Biochemist: The target is an HPt domain-containing protein from Spongiibacteraceae, and the binder is a nanobody.

Target sequence: MSERELNEKPSVDAQLATLQAEYIANLYERVLPVLSLWQDYIASDYSPELLRDVYRKVHAIAGTSSILNVKPIDRLSNQVQIKIQTVLQAADIETTLIAEIGLTLNEILDVAKSGDINAPPINLNT

Starting nanobody: QVQLVESGGGLVRTGGSLRLSCAASGSSLSTYNVKWYRQAPGLQREWIATITIDDKLFYASSVEGRFTGSRENEETVYLYLNNLEPEDTAVYYCEVVTFFAIRSYWGQGTQVTVSS

Modelled complex:
């Protein structure tokens, strides 16, 4: 039995890589409800309560993607959060901004569906 | 580009019913959410109902339980107005909205008058 075989217990790095891979594998199913909720927001004549629900779900995806270094989702979900905050603060509904959010959410869904996601190894010291 | 015609309005007594229609001329509504609004004299336009592309229904609290939307076919959507009250007197409009809310179109409206 080699020393390499005695050291085959999962390292912290290996455990983090497993969590990252599991997150990516399930990401499409985590994003689908966000798109459904976005459609409900549009259909409800822009209910602020539904938009806050969208924000909370996107915030969770952004946080997990940041921790697990899933860079495209981290970037896109943060863009959506900023735009949603702008909509929540505005007096009137700006249809251009609504469309931009919808398109960005759809891009997140497309990236999640692809399964070929840029997710470098996790670095806990950053 | 999409021409919409609302119809089915009229004069009805309290407790009565009407069926409004939103019809597209030469276009399909299957790719649009269809939203209903009303505007009483001197008031701002009020959203009242939506029927989505996938036939999910949303209602304002003021009409929930009394009004029902349905998609008849690719060119026509209905709004059934039941148990009407004088406060429901308004011009009723439909708006069609794309999936991403990029483009919308409006009809001319149909008058609903509820007498006591």
């Amino acid at each position: 039995m080699s020393e390499r075989e005695l050291n085959e217990k999962p390292s912290v790095d290996a455990q983090l890589a497993t969590l990252q891979a599991e997150y990516i594998a399930n990401l499409y199913e985590r994003v689908l409800p966000v798109l459904s909720l976005w459609q409900d927001y549009i259909a409800s004549d822009y209910s602020p309560e539904l938009l806050r629900d969208v924000y909370r779900k996107v915030h969770a995806i952004a946080g997990t993607s940041s921790i697990l270094n899933v860079k495209p989702i981290d970037r896109l979900s943060n863009q959506v959060q900023i735009k949603i905050q702008t909509v929540l603060q505005a007096a009137d509904i700006e249809t251009t901004l609504i469309a931009e959010i919808g398109l960005t959410l759809n891009e997140i869904l497309d990236v999640a569906k692809s399964g070929d996601i840029n997710a470098p190894p996790i670095n806990l010291n950053t | 580009q999409v021409q919409l015609v609302e119809s089915g309005g009229g004069l009805v007594r309290t407790g009565g019913s009407l069926r409004l229609s939103c019809a597209a001329s030469g276009s399909s509504l299957s790719t649009y959410n269809v939203k209903w609004y009303r505007q009483a004299p001197g008031l701002q336009r009020e959203w009242i109902a939506t029927i989505t592309i996938d036939d999910k229904l949303f209602y304002a609290s003021s009409v929930e339980g009394r009004f029902t939307g349905s998609r008849e076919n690719e060119e026509t959507v209905y709004l059934y107005l039941n148990n009407l009250e004088p406060e429901d007197t308004a011009v009723y409009y439909c708006e069609v909205v794309t999936f991403f809310a990029i483009r919308s179109y409006w009809g001319q409206g149909t008058q609903v008058t509820v007498s006591s």

Where is the site?

Structural biologist: It is mostly helical, around target residues L35 to Y46 and T95 to L109. Numbering is sequential along each chain, with no antibody scheme. All structures and binding outcomes here are computed estimates, and none has been measured.

Biochemist: In the first round, do K35R and F99W push predicted affinity up or down?

Structural biologist: Sharply down. Binder K35, in CDR1, hydrogen-bonds to target I42's backbone and forms a salt bridge with target D45, while F99, in CDR3, rests against target Q39. The variant has no reliable pose. Both replacements are bulkier, but either could be responsible.

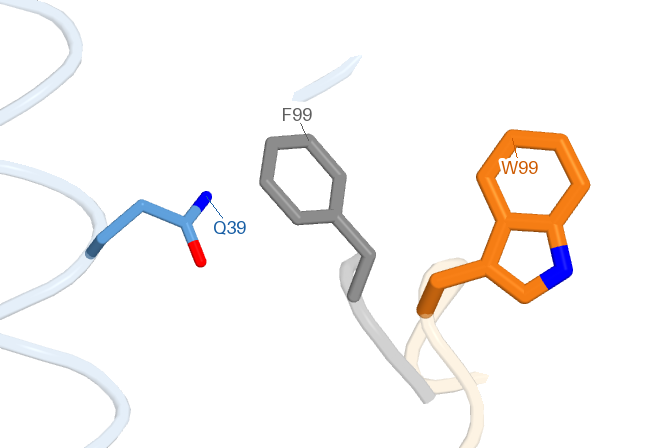
F99W overlaid on the earlier pose near target Q39, with the old side chain gray, the new one orange and target residues blue. The close-ups each come from a single predicted structure, whose polar contacts are dashed; the description keeps to bonds found in a majority of the models.

Biochemist: How would you describe the impact of T50P, in CDR2?

Structural biologist: Strongly negative, the prediction says. The binder's threonine touches target A43 and hydrogen-bonds to its backbone. Proline cannot donate that bond and may distort the strand, which could explain why no convincing complex forms.

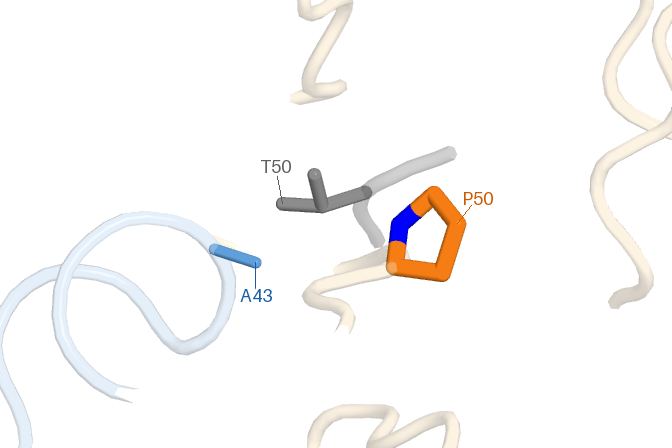
T50P overlaid on the earlier pose near target A43.

Biochemist: Does the variant with T52I and F99Y retain less predicted affinity than the parent sequence?

Structural biologist: Yes, far less. Binder T52, in CDR2, only grazes target A43, and F99 meets target Q39. With both enlarged, the pose becomes uncertain, and I cannot separate their effects. The starting sequence remains the parent.

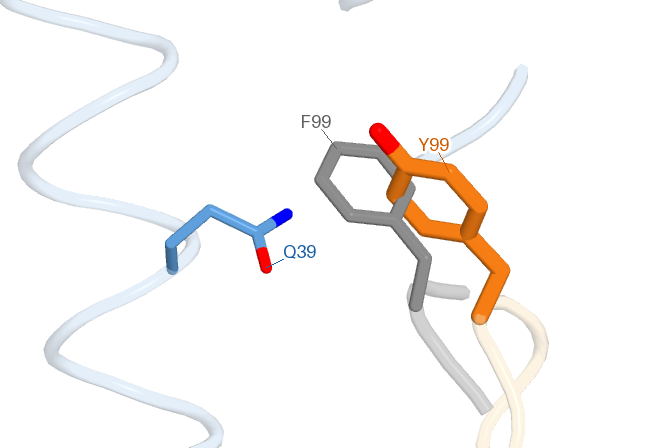
F99Y overlaid on the earlier pose near target Q39.

Biochemist: Which way do N33F and V34T, in CDR1, move predicted affinity?

Structural biologist: Up, and both carry forward. Binder N33 hardly reaches target Q39, whereas phenylalanine lies against Q39, I42 and A43. Covering that largely nonpolar patch plausibly helps. Binder position 34 makes no lasting contact either way, though its contribution is not isolated.

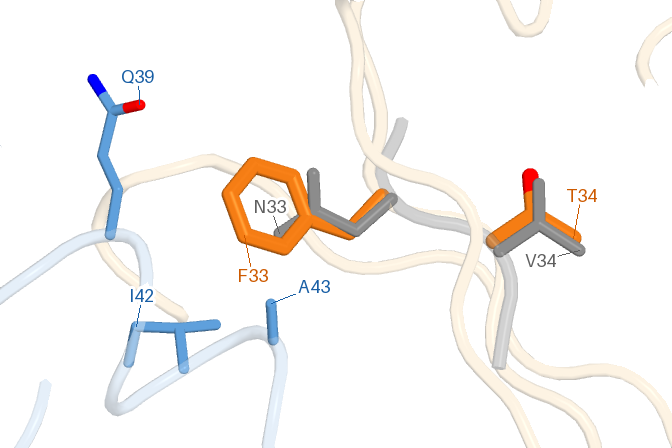
N33F and V34T with target Q39, I42 and A43.

Biochemist: What impact does the substitution F33I have?

Structural biologist: A positive one, by prediction, so it joins the parent sequence. Isoleucine keeps target Q39 and I42 but releases A43. Binder T52 now rests on target Q39, and D54 and the backbone of I53 hydrogen-bond to it. The smaller side chain may let CDR2 settle closer, outweighing a lost bond from binder Y37 to target D45 and some CDR3 packing.

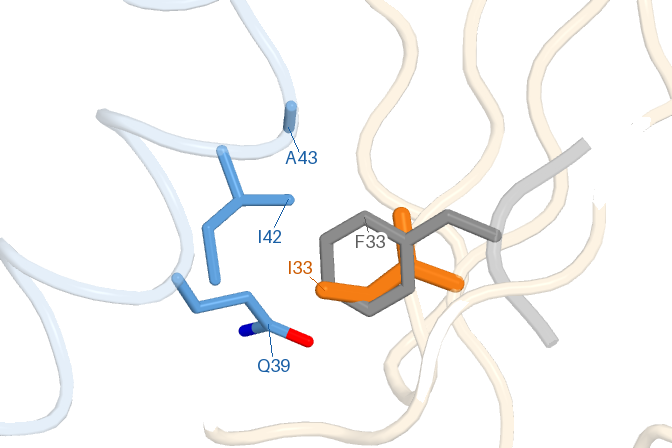
F33I with target Q39, I42 and A43.

Biochemist: Is F99L expected to retain less affinity than that parent?

Structural biologist: No, it should hold more, and it is kept. In the parent, binder F99 touches target L35 and Q39. Leucine contacts target W38 and Q39, adding a backbone hydrogen bond to W38. Binder I102 moves from target L103 onto I42, I98 and A99, while binder F100 and A101 each shed a contact. Leucine seems to seat CDR3 better on this hydrophobic surface.

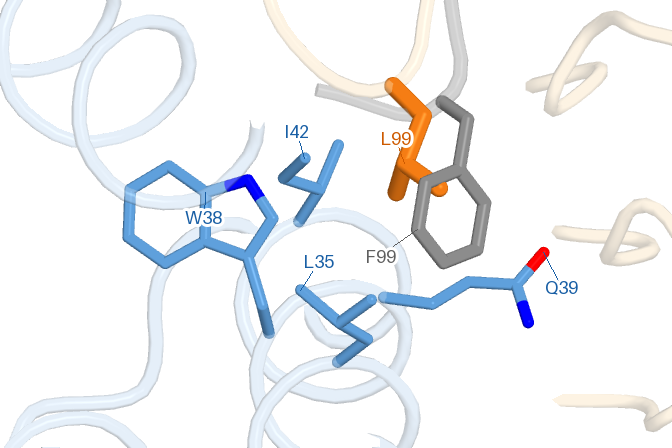
F99L with target L35, W38, Q39 and I42.

Biochemist: Does F58Y, in CDR2, send modelled affinity up or down?

Structural biologist: Far down. Tyrosine keeps the binder phenylalanine's contacts with target D40, A43 and S44, and even adds a hydrogen bond to D40, so local contacts do not explain it. CDR3 does shift, which may matter: binder L99 loses packing on target W38, and binder I102 leaves target I42 and I98.

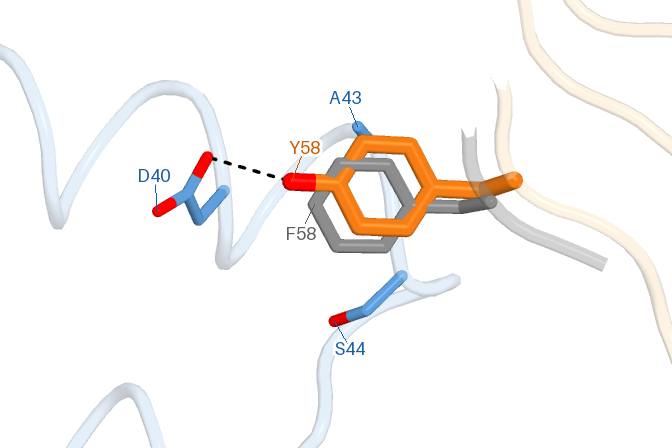
F58Y with target D40, A43 and S44.

Biochemist: How would you describe the effect of K35V?

Structural biologist: Very negative, most likely, with no dependable pose predicted. Short and uncharged, valine can replace neither the binder lysine's salt bridge to target D45 nor its bond to target I42's backbone. As a lone substitution, it suggests those links anchor the complex.

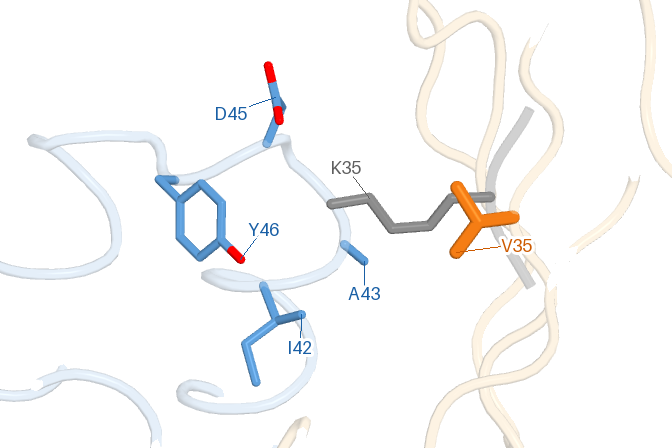
K35V with target I42, A43, D45 and Y46.

Biochemist: Do T52Y and D54Y together leave less predicted affinity?

Structural biologist: Yes, much less, and the placement becomes unreliable. Binder T52 sits against target Q39, and binder D54 hydrogen-bonds to it. Two large rings may crowd that spot, though neither can be blamed individually.

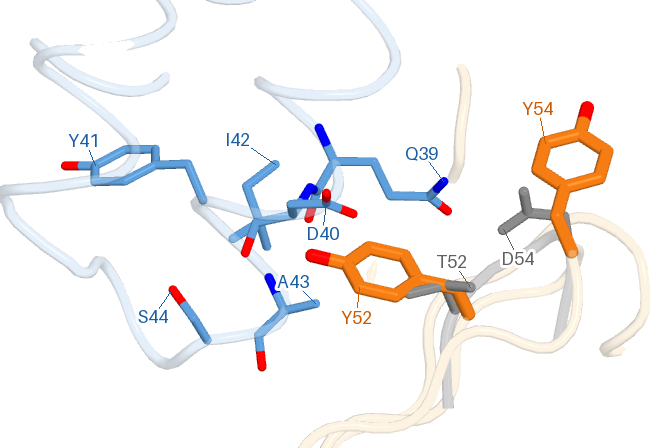
T52Y and D54Y overlaid on the earlier pose near target Q39 through S44.

Biochemist: Does D54T raise or lower expected affinity?

Structural biologist: It lowers it. The binder's aspartate hydrogen-bonds to target Q39, whereas threonine merely brushes it. A carboxylate is probably the better partner for that amide, and a new contact from binder I33 to target A43 does not compensate.

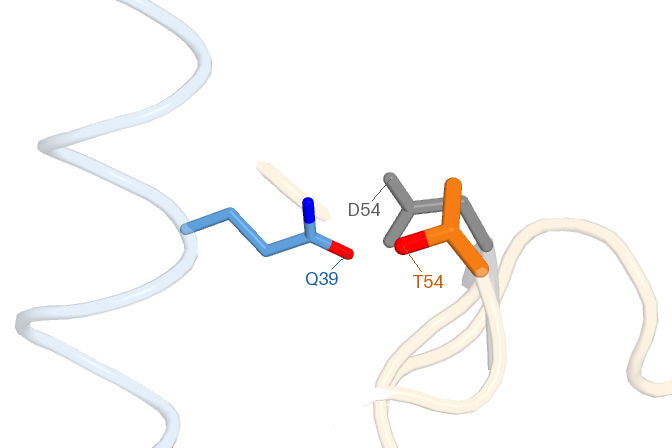
D54T with target Q39.

Biochemist: And the impact of F58R?

Structural biologist: Heavily negative in the prediction. The binder's ring spans target D40, A43 and S44, but arginine touches only A43, forming no salt bridge with D40. Binder K35 also loses its salt bridge to target D45, and binder T52 and I53 let go of target Q39. A flexible, charged chain seems a poor replacement for that flat surface.

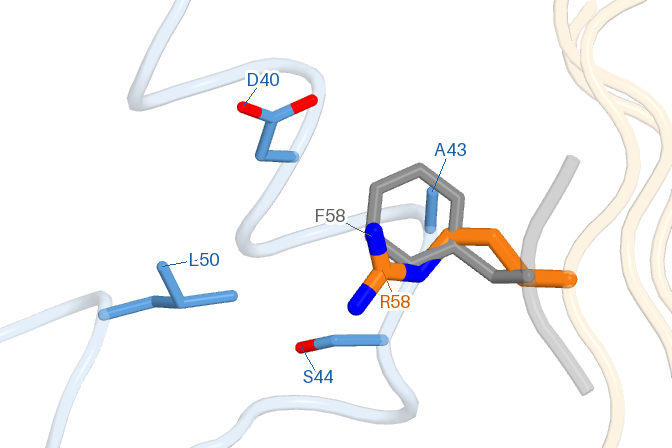
F58R with target D40, A43, S44 and L50.

Biochemist: Does I53S, in CDR2, retain less computed affinity than the parent sequence?

Structural biologist: Yes, it retains less. Binder I53 bonds to target Q39 through its backbone, and serine still hydrogen-bonds to Q39, so the contacts offer little explanation. Perhaps isoleucine helps hold the loop's shape.

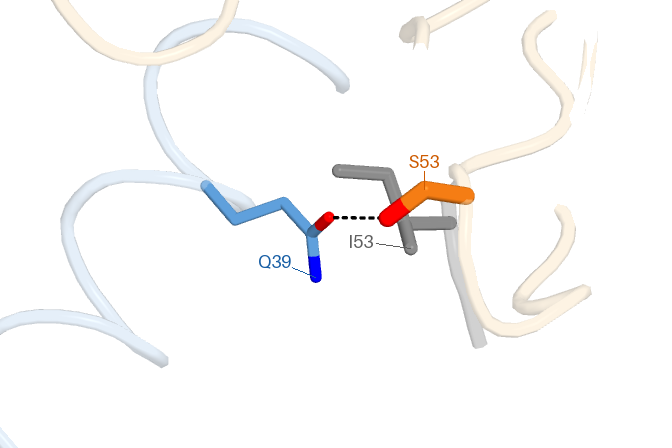
I53S with target Q39.

Biochemist: What is your view on F100L, in CDR3: predicted affinity up or down?

Structural biologist: Down, by a lot. Binder F100 covers target L35, G102, L103 and N106, with a backbone-to-backbone hydrogen bond to L103. Leucine keeps only G102 and N106, and binder L99 loses its hold on target W38. The broad ring appears to fill this site and steady the loop.

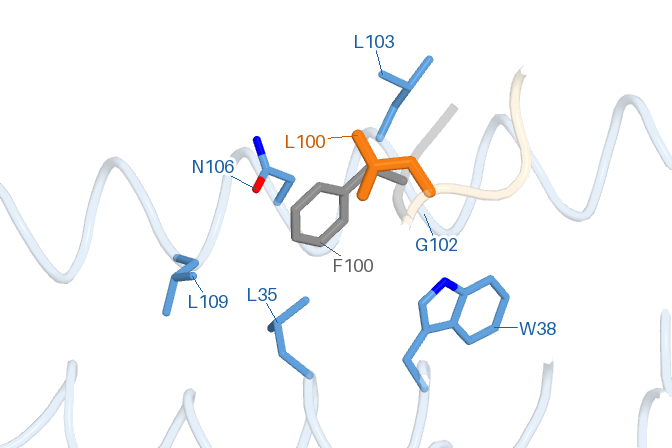
F100L with target L35, W38, G102, L103, N106 and L109.

Biochemist: What does L99T do to binding?

Structural biologist: The predicted effect is negative. The binder's leucine nestles against target W38 and Q39, but threonine scarcely meets W38 and loses the backbone bond to it. Binder I102 also leaves target I42 and I98. Threonine is probably too short and polar here.

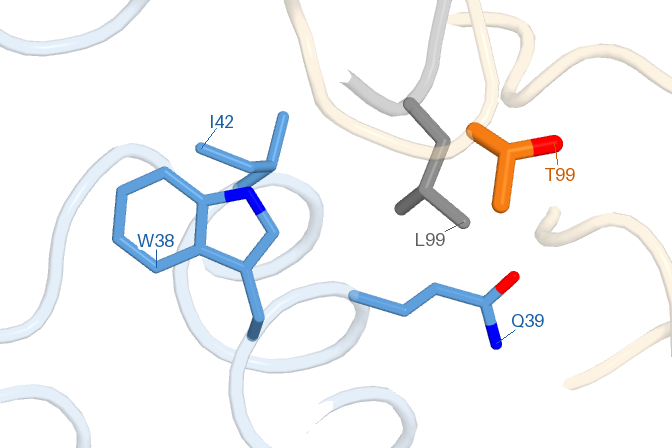
L99T with target W38, Q39 and I42.

Biochemist: Is less affinity predicted with K35A and F100L together?

Structural biologist: Yes, far less, with no trustworthy pose. Alanine removes the binder amine that engages target I42 and D45, and leucine replaces the ring lying against target L35 and L103. F100L already fares badly alone, so alanine's share is unclear.

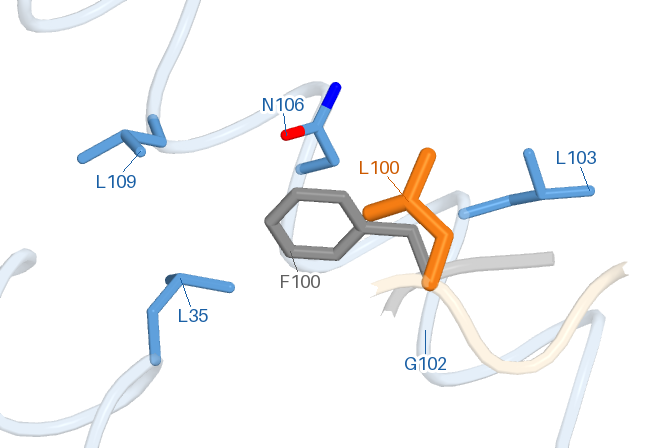
F100L with target L35, G102, L103, N106 and L109.

Biochemist: Which design is best overall?

Structural biologist: The one from round six, carrying N33I, V34T and F99L. It is predicted to bind far better than the start, with a confidently modelled interface.

Final sequence: QVQLVESGGGLVRTGGSLRLSCAASGSSLSTYITKWYRQAPGLQREWIATITIDDKLFYASSVEGRFTGSRENEETVYLYLNNLEPEDTAVYYCEVVTLFAIRSYWGQGTQVTVSS

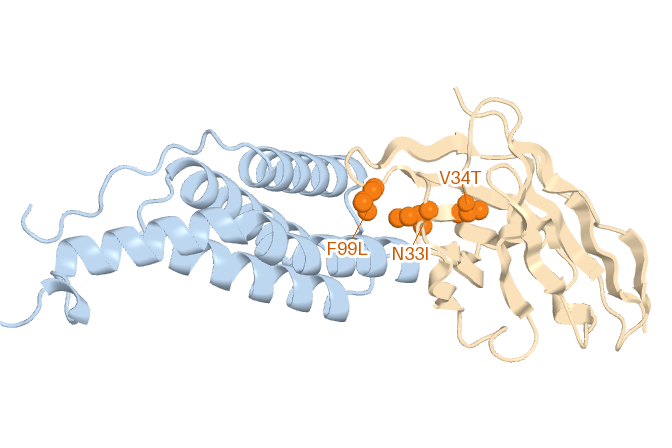
The final complex, with the target pale blue, the binder pale orange and side chains that differ from the start as orange spheres.

Biochemist: So what does this target want from a binder?

Structural biologist: The predictions favor branched hydrophobic side chains at binder positions 33 and 99: isoleucine against target Q39 and I42, and leucine against target W38 and Q39. They favor phenylalanine at binder 58, over target D40, A43 and S44, and at binder 100, between target L35 and N106, with binder I102 covering target I42, I98 and A99.

On the polar side, they favor binder K35 paired with target D45, binder T50 bonded to target A43's backbone, and binder T52, I53 and D54 gathered around target Q39. Binder W47 on target S44 and D45, and binder K56's salt bridge to target D40, also contribute contacts but are never varied.

In the binder, they argue against losing lysine at 35, proline at 50, tyrosine or arginine at 58, leucine at 100, and small hydroxyl side chains at 53, 54 or 99. Extra bulk at 52, 54 or 99 is suspect too, though it appears only in paired substitutions.